Designing a nanobody against an AcrR family regulator

Our target was an AcrR family transcriptional regulator from Micrococcales, with this sequence: MSSAREKILDAYEESLTTVGVAATTLDAVARIAGVSKGGLIYHFPSKEALADALIARFAGMARASADQLQGDAATTVRHFIEMSSSVGDELDTAWLAVMNLSRNGNQSATRAILELERSWHDAILESTGSPLVAHMTKLVGDGLYHSTSFVTESRESLPEAAKLLPSEEEREAIIRTLLDLLED

The starting binder was a nanobody of 121 residues: QVQLVESGGRLVQTGGSLRLSCAASGDHSSLGVFGWFRQAPGKEREFVAAIIWDDGMTYYADSVAGRFTISRDNAKNTVALQMNSLKPEDTAIYYCAAKLNPRLVNEFGYWGQGTQVTVSS

Predicted starting complex, target first:
Amino acid sequence: MSSAREKILDAYEESLTTVGVAATTLDAVARIAGVSKGGLIYHFPSKEALADALIARFAGMARASADQLQGDAATTVRHFIEMSSSVGDELDTAWLAVMNLSRNGNQSATRAILELERSWHDAILESTGSPLVAHMTKLVGDGLYHSTSFVTESRESLPEAAKLLPSEEEREAIIRTLLDLLED
Amino acid sequence: QVQLVESGGRLVQTGGSLRLSCAASGDHSSLGVFGWFRQAPGKEREFVAAIIWDDGMTYYADSVAGRFTISRDNAKNTVALQMNSLKPEDTAIYYCAAKLNPRLVNEFGYWGQGTQVTVSS
């Protein structure tokens, strides 16, 4: 059972990812969270305080994600590519909410996103020992995430868009290619 | 291409009521959220109301809560804004807006041309 504070953060996150920043009001967040507006304001006295708390929660999740990119080069590269090939988990949802804040001018949100990007890059660099492979793995993963997100958005209206994603065999070939650069 | 066309803006007296309508045409079947925004002279555009198409969940700015009601009509592909107890402060150009519910771009990206609402003393 999550606390009232966590229910409010979950509601805020949901609202940011469904209706966007402009439509996300404190009244709407309280309603989604199942708390009074007074109860919301007790925990978060302003929209800025609410945003700061969401960003801090995201930053914790981001650190945990980067910590999971430990091991040898093959394990790390595979894990990042596999993680980047799907959408909809808790980190992805948190990232989308914080990205919406960032695109609307929140500088703390922007810094948190960039710190996650740096942490992923640094984790891959540490495991591979190769600046080239770290950059390439990161960029390939980013491209896979972008394409997966776009195809997922379009599935109902453009089901053929799924052909834009690599097959499982093609994804394995991508991983192998990235790792082969280490032997050269 | 999606088009949004507003109608119903006019001059009304303080305390009056007005209903705005927004018709969607083109390839709009994937639009997940519809909203109304307004811009008064010399001010920035501000959020008024939104509705999630699939479940009908509504969102309102504090300044209009209890006075304005957003609604949808699936059969007509329209969104309406019922405005009651109008005040001179409600004078603005009202814009219909819509967004996909995309993971990477979660902003209102489709906009109508606007309809003028003027509330006289």

The site was mostly helical. It included the target's stretch from Glu14 to Ile32, a patch around Leu96, and residues from Tyr145 to Ser157. Every structure and outcome here was a prediction, with no binding experiment behind it.

Numbering ran sequentially along each chain, not by an antibody scheme. A script made replacements in the nanobody, always building on the best design so far, which I'll call the current lead.

The first design put leucine in place of Arg103, in the CDR3 loop. That arginine lay against the target's Val87, Leu96, Ser149 and Glu153, formed a salt bridge with Asp92, and had a backbone hydrogen bond to Glu153. Incorporating leucine was predicted to reduce affinity. No reliable pose emerged, but the starting nanobody may have depended on arginine's reach and polar tip.

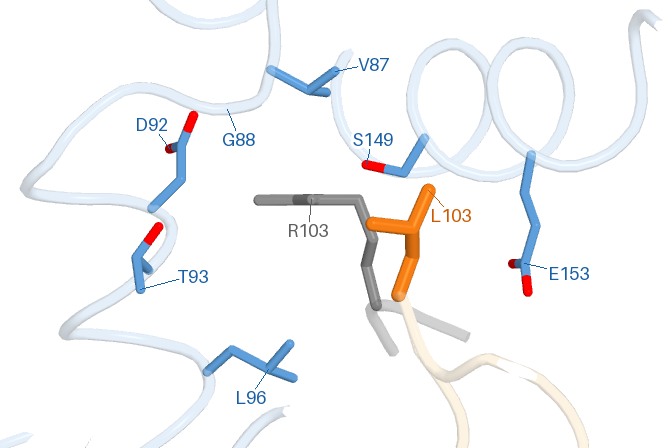
Leucine (orange) in place of Arg103 (gray), with target residues in blue, including Asp92, Leu96 and Glu153. Dashes in these pictures mark polar contacts in a single prediction; some don't hold up in repeat predictions, and the text doesn't count them.

Next came leucine in place of the nanobody's Asp27, a CDR1 residue with no lasting target contact. This variant was modelled as a weaker binder than the current lead. Its placement was uncertain, and the contacts offered no explanation.

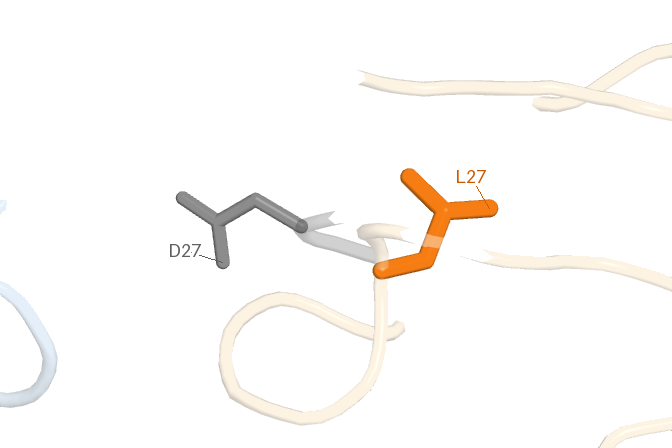
Leucine in place of Asp27, laid onto the earlier pose, with no target residue near enough to draw.

Another design had lysine in place of the nanobody's Arg103, the partner of target Asp92. Predicted binding deteriorated, and the complex could not be modelled with confidence. Lysine kept the positive charge, so charge alone apparently could not stand in for arginine's broad, flat guanidinium group.

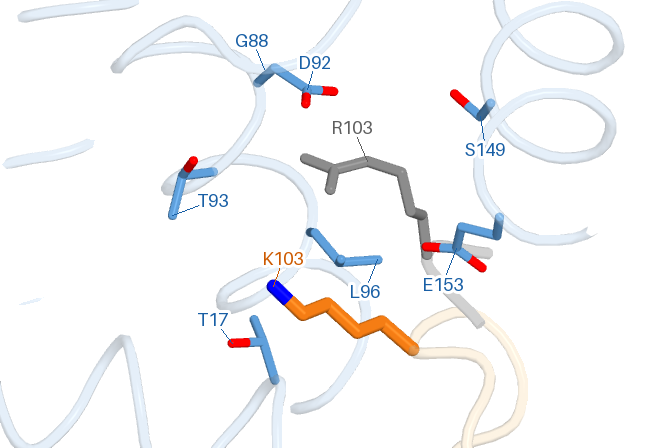
Lysine in place of Arg103, with target residues including Asp92, Leu96 and Glu153.

Further along CDR3 came glutamine in place of Glu107, which only grazed the target's own Arg103. Basically, this pushed computed binding downward. There was no trustworthy pose, though losing a negative charge near that arginine may have cost some attraction.

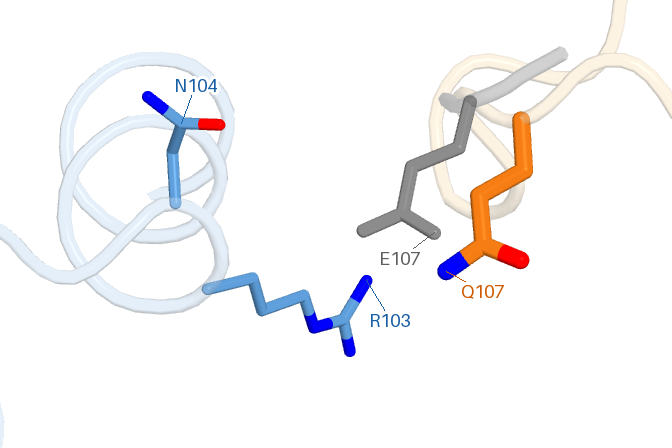
Glutamine in place of Glu107, with target Arg103 and Asn104.

Then we had valine in place of Leu104, a CDR3 residue that rested on target Trp95, His146 and Ser149 and made a backbone hydrogen bond to Glu153. Incorporating valine lowered the expected affinity and left the pose unresolved. Valine, being shorter and branched nearer the backbone, probably could not cover the same surface.

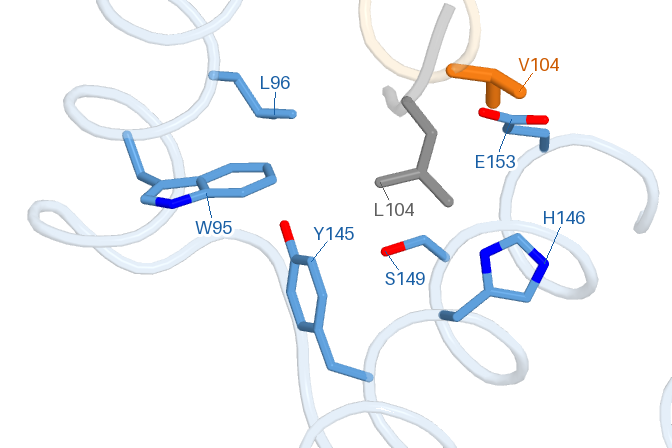
Valine in place of Leu104, laid onto the earlier pose, with target residues including Trp95, His146 and Ser149.

The next design combined isoleucine in place of Thr58, threonine in place of Arg103, and glutamine in place of Asn106. In CDR2, Thr58 had a backbone hydrogen bond to target Arg31. In CDR3, Arg103 paired with target Asp92, while Asn106 hydrogen bonded to the backbone of target Leu16 and Thr17 and touched Asn100. The variant was predicted to be a weaker binder. Without a dependable structure, the loss could not be assigned to any one replacement.

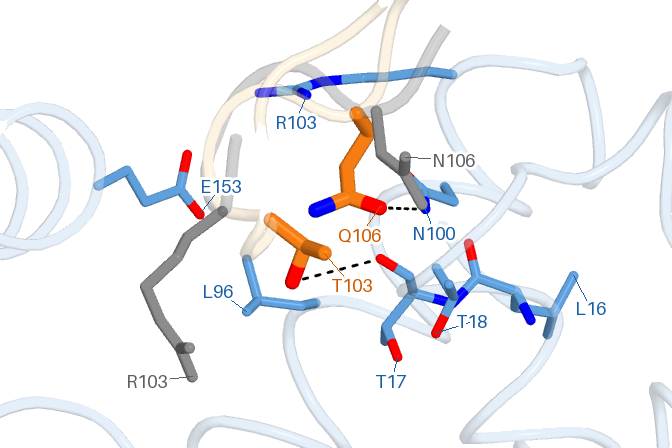
Glutamine in place of Asn106 and threonine in place of Arg103, with target residues including Leu16, Thr17 and Glu153.

Still on the starting sequence came serine in place of Gly32, a CDR1 residue without a consistent target contact. Predicted binding improved, and this became the current lead. Serine made no steady contact either, but the nanobody's Arg103 gained a hydrogen bond to target Tyr145. Replacing a flexible glycine may have helped indirectly, by steadying the loops.

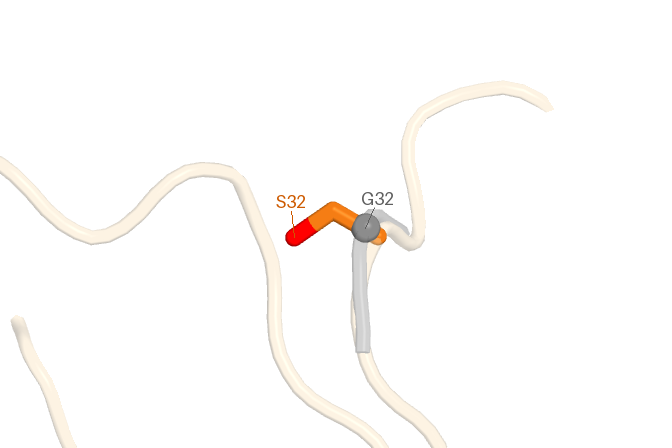
Serine in place of Gly32, with no target residue near enough to draw.

With Ser32 carried forward, a design put arginine in place of Met57, which leaned from CDR2 onto target Ile32. Basically, this left computed binding about where it was, and it was not kept. The arginine formed a salt bridge with target Glu14, perhaps trading a hydrophobic contact for a charged one of similar worth.

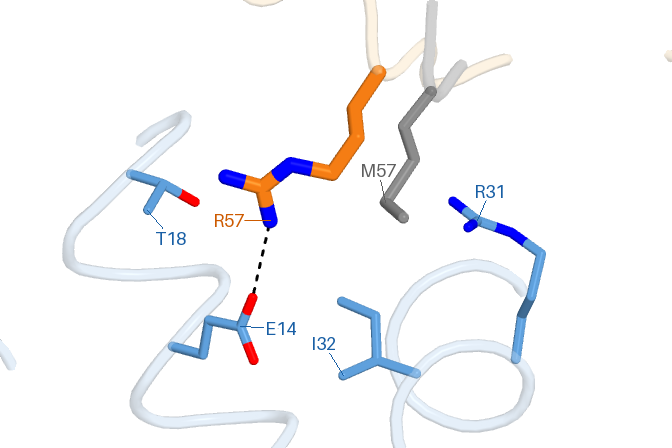
Arginine in place of Met57, with target Glu14, Thr18, Arg31 and Ile32.

Then came leucine in place of Asp27, arginine in place of Met57, and leucine in place of Arg103, all together. The aspartate had no regular partner, Met57 touched target Ile32, and Arg103 held target Asp92 and Tyr145, among others. Incorporating the set was predicted to reduce affinity sharply. No convincing pose resulted. The leucines seemed the likelier cause, since each had hurt alone.

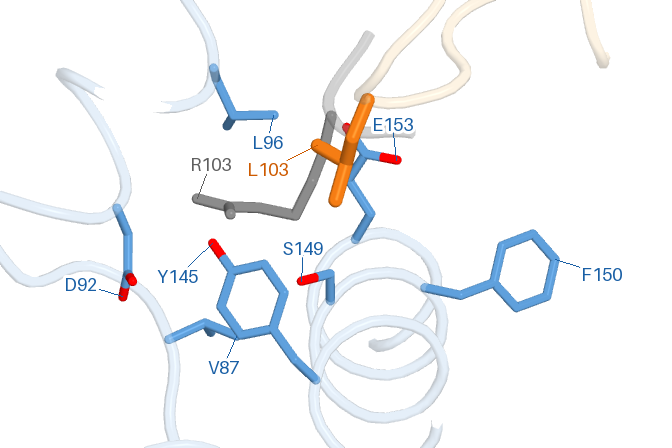
Leucine in place of Arg103 within this combination, with target residues including Asp92, Tyr145 and Glu153.

Leucine in place of Asp27 then appeared alone in the current lead, where the aspartate still lacked a steady target contact. The variant was again a weaker predicted binder, with no settled pose. Perhaps the loop preferred a polar residue, but the contacts could not tell us.

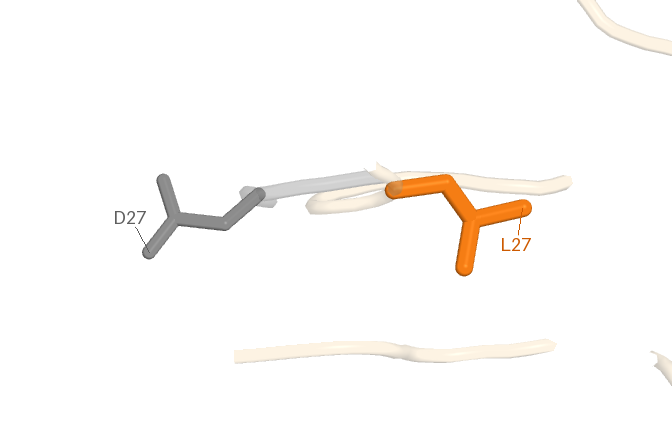
Leucine in place of Asp27, with no target residue within drawing range.

The following design had arginine in place of Ile52, arginine in place of Asn101, and leucine in place of Arg103. Ile52, in CDR2, sat against target Val19. In CDR3, Asn101 brushed target Glu153, and Arg103 bridged to target Asp92. Modelled binding deteriorated relative to the current lead. The geometry was too uncertain to show why.

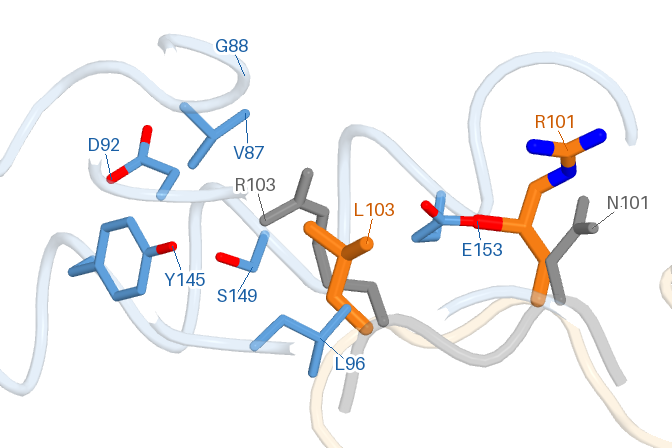
Leucine in place of Arg103 and arginine in place of Asn101, with target residues including Asp92, Tyr145 and Glu153.

Another combination put leucine in place of Ala50, glutamine in place of Tyr59, and glutamine in place of Leu104. In CDR2, Ala50 just reached target Ala23, and Tyr59 covered target Val19 and Ala28. Leu104 lay on target Ser149, Phe150 and Glu153, with backbone hydrogen bonds to target Arg103 and Glu153. Basically, these replacements pushed predicted binding far downward. No pose was credible. Polar glutamines may have suited those partly hydrophobic surfaces poorly, though crowding at position 50 was also possible.

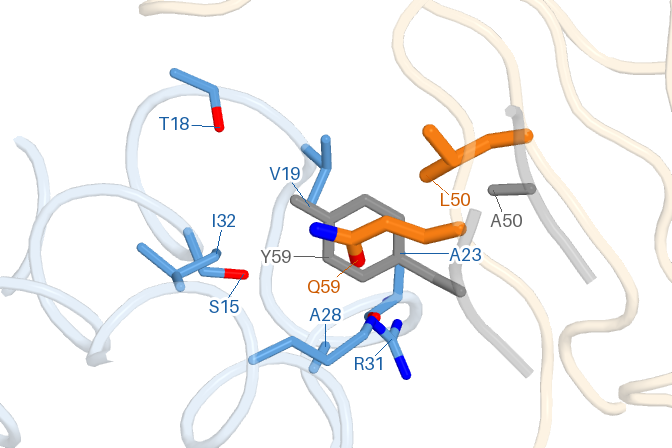
Glutamine in place of Tyr59 and leucine in place of Ala50, with target residues including Val19, Ala23 and Ala28.

Next was leucine in place of Arg103 by itself, now that the arginine reached target Tyr145 as well as Asp92. Incorporating it greatly reduced the computed affinity and left the placement in doubt. Presumably nothing in this design made up for those polar contacts.

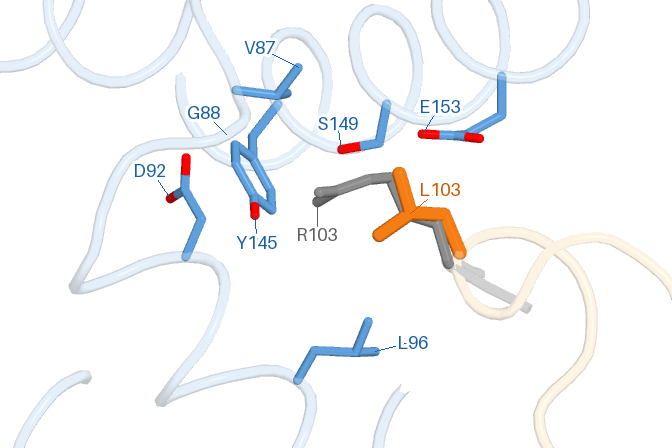
Leucine in place of Arg103, with target residues including Val87, Asp92 and Tyr145.

Then came arginine in place of Ile52, arginine in place of Leu100, and leucine in place of Arg103. Ile52 touched target Val19, Leu100 in CDR3 had no stable contact, and Arg103 held target Asp92 and Tyr145. This variant was predicted to be a stronger binder, and it became the current lead with all three replacements.

The pose shifted. Arg52 formed a salt bridge with target Glu14, and Arg100 skimmed target Glu153 and Ser157. Leu103 nestled against target Val87, Ser149, Thr152 and Glu153, keeping the backbone hydrogen bond. The nanobody's Asp27 now met target Ser157, its Val33 moved from target Val19 to Thr18, its Phe47 exchanged target Ala22 for Val19, and its Thr58 lost the bond to target Arg31.

Notice that the earlier combination with arginine at 101 instead of 100 had lost ground. Gaining Arg100, keeping Asn101, or both evidently mattered, and the shifted pose may have made the Asp92 bridge dispensable.

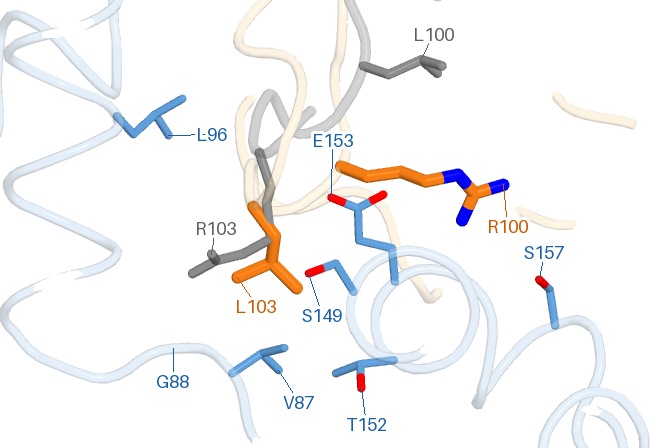
Leucine in place of Arg103 and arginine in place of Leu100, with target residues including Ser149, Glu153 and Ser157.

On that background came lysine in place of Tyr59, which now hydrogen bonded to target Glu14 and lay across Glu14, Thr18, Val19 and Ile32. Predicted binding deteriorated severely, with no clear pose. A flexible, charged chain probably could not replace the broad ring, even with a glutamate nearby.

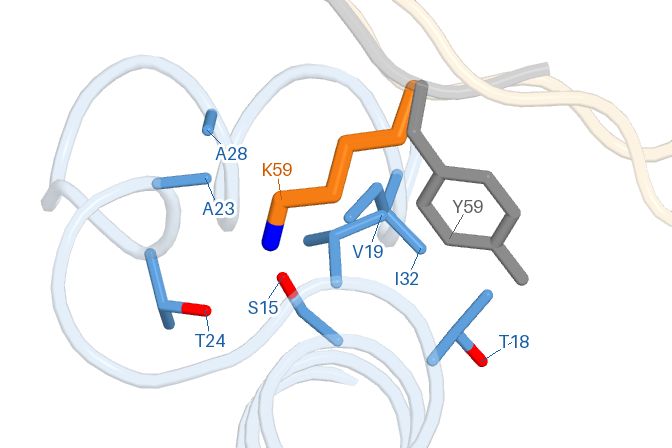
Lysine in place of Tyr59, laid onto the earlier pose, with target residues including Thr18, Val19 and Ile32.

Another design put histidine in place of Arg52, the salt bridge partner of target Glu14. Basically, this drove expected binding steeply downward. The structure was unreliable, but histidine, shorter and mostly uncharged, was unlikely to sustain that bridge.

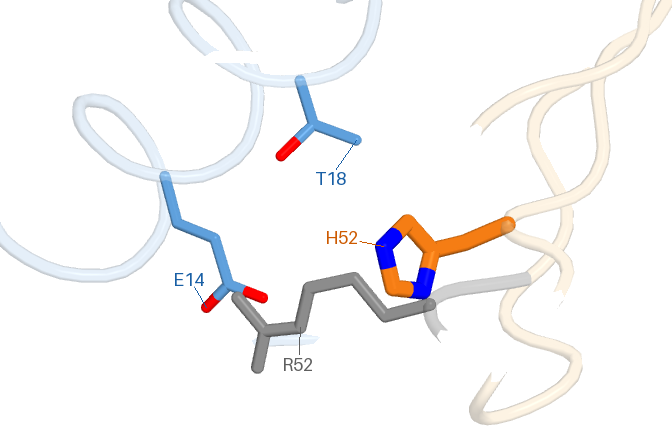
Histidine in place of Arg52, with target Glu14 and Thr18.

Then came arginine in place of Met57, which in this pose only lightly touched target Glu14 and Ile32. Incorporating it boosted predicted affinity, and it was kept. Arg57 lay against target Glu14, formed a salt bridge with it, and hydrogen bonded to the backbone of target Ile32. Arg52 kept its own bridge while its packing moved to target Thr18. Ser30 gained contact with target Glu156, and Arg100 a hydrogen bond to target Ser157. This replacement had been neutral earlier, so perhaps the new pose left less methionine packing to lose and offered arginine more.

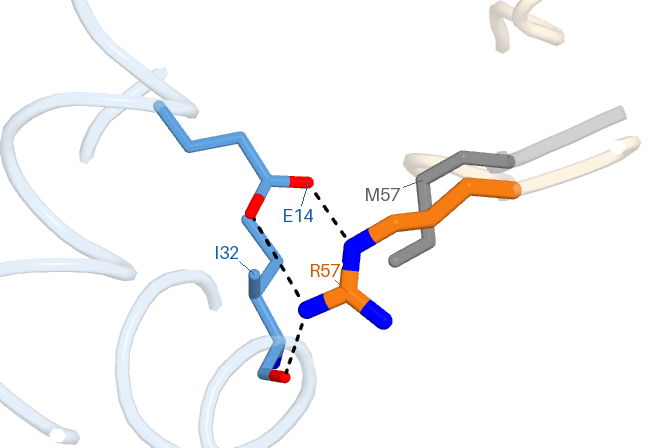
Arginine in place of Met57, with target Glu14 and Ile32.

That design was the best overall: QVQLVESGGRLVQTGGSLRLSCAASGDHSSLSVFGWFRQAPGKEREFVAAIRWDDGRTYYADSVAGRFTISRDNAKNTVALQMNSLKPEDTAIYYCAAKRNPLLVNEFGYWGQGTQVTVSS

It carried Ser32, Arg52, Arg57, Arg100 and Leu103. It was predicted to bind far better than the start, with moderate confidence in the modelled interface.

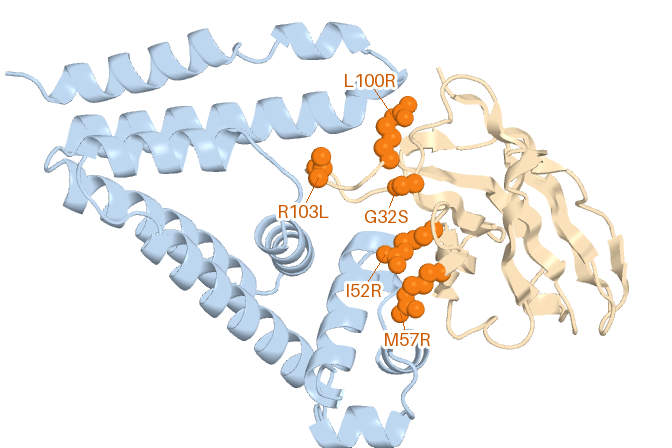
The whole final complex, with the target pale blue, the nanobody pale orange, and side chains that differ from the start as orange spheres.

So what did this target want? In CDR2, the predictions favored long, positive side chains at 52 and 57 around target Glu14, and tyrosine at 59 over target Val19 and Ile32. In CDR3, they favored leucine at 104 against the target helix bearing His146 and Ser149. The best model also had Arg100 bonded to target Ser157, and Lys99 and Asn106 bonded to the target backbone from Leu16 to Thr18, though none of these was tested alone. In CDR1, serine was preferred to glycine at 32.

The predictions argued against histidine at 52, lysine at 59, valine at 104, leucine at 27 and glutamine at 107 of the nanobody. At its position 103 they favored arginine in the original pose, and accepted leucine only alongside Arg52 and Arg100, with the nanobody seated differently.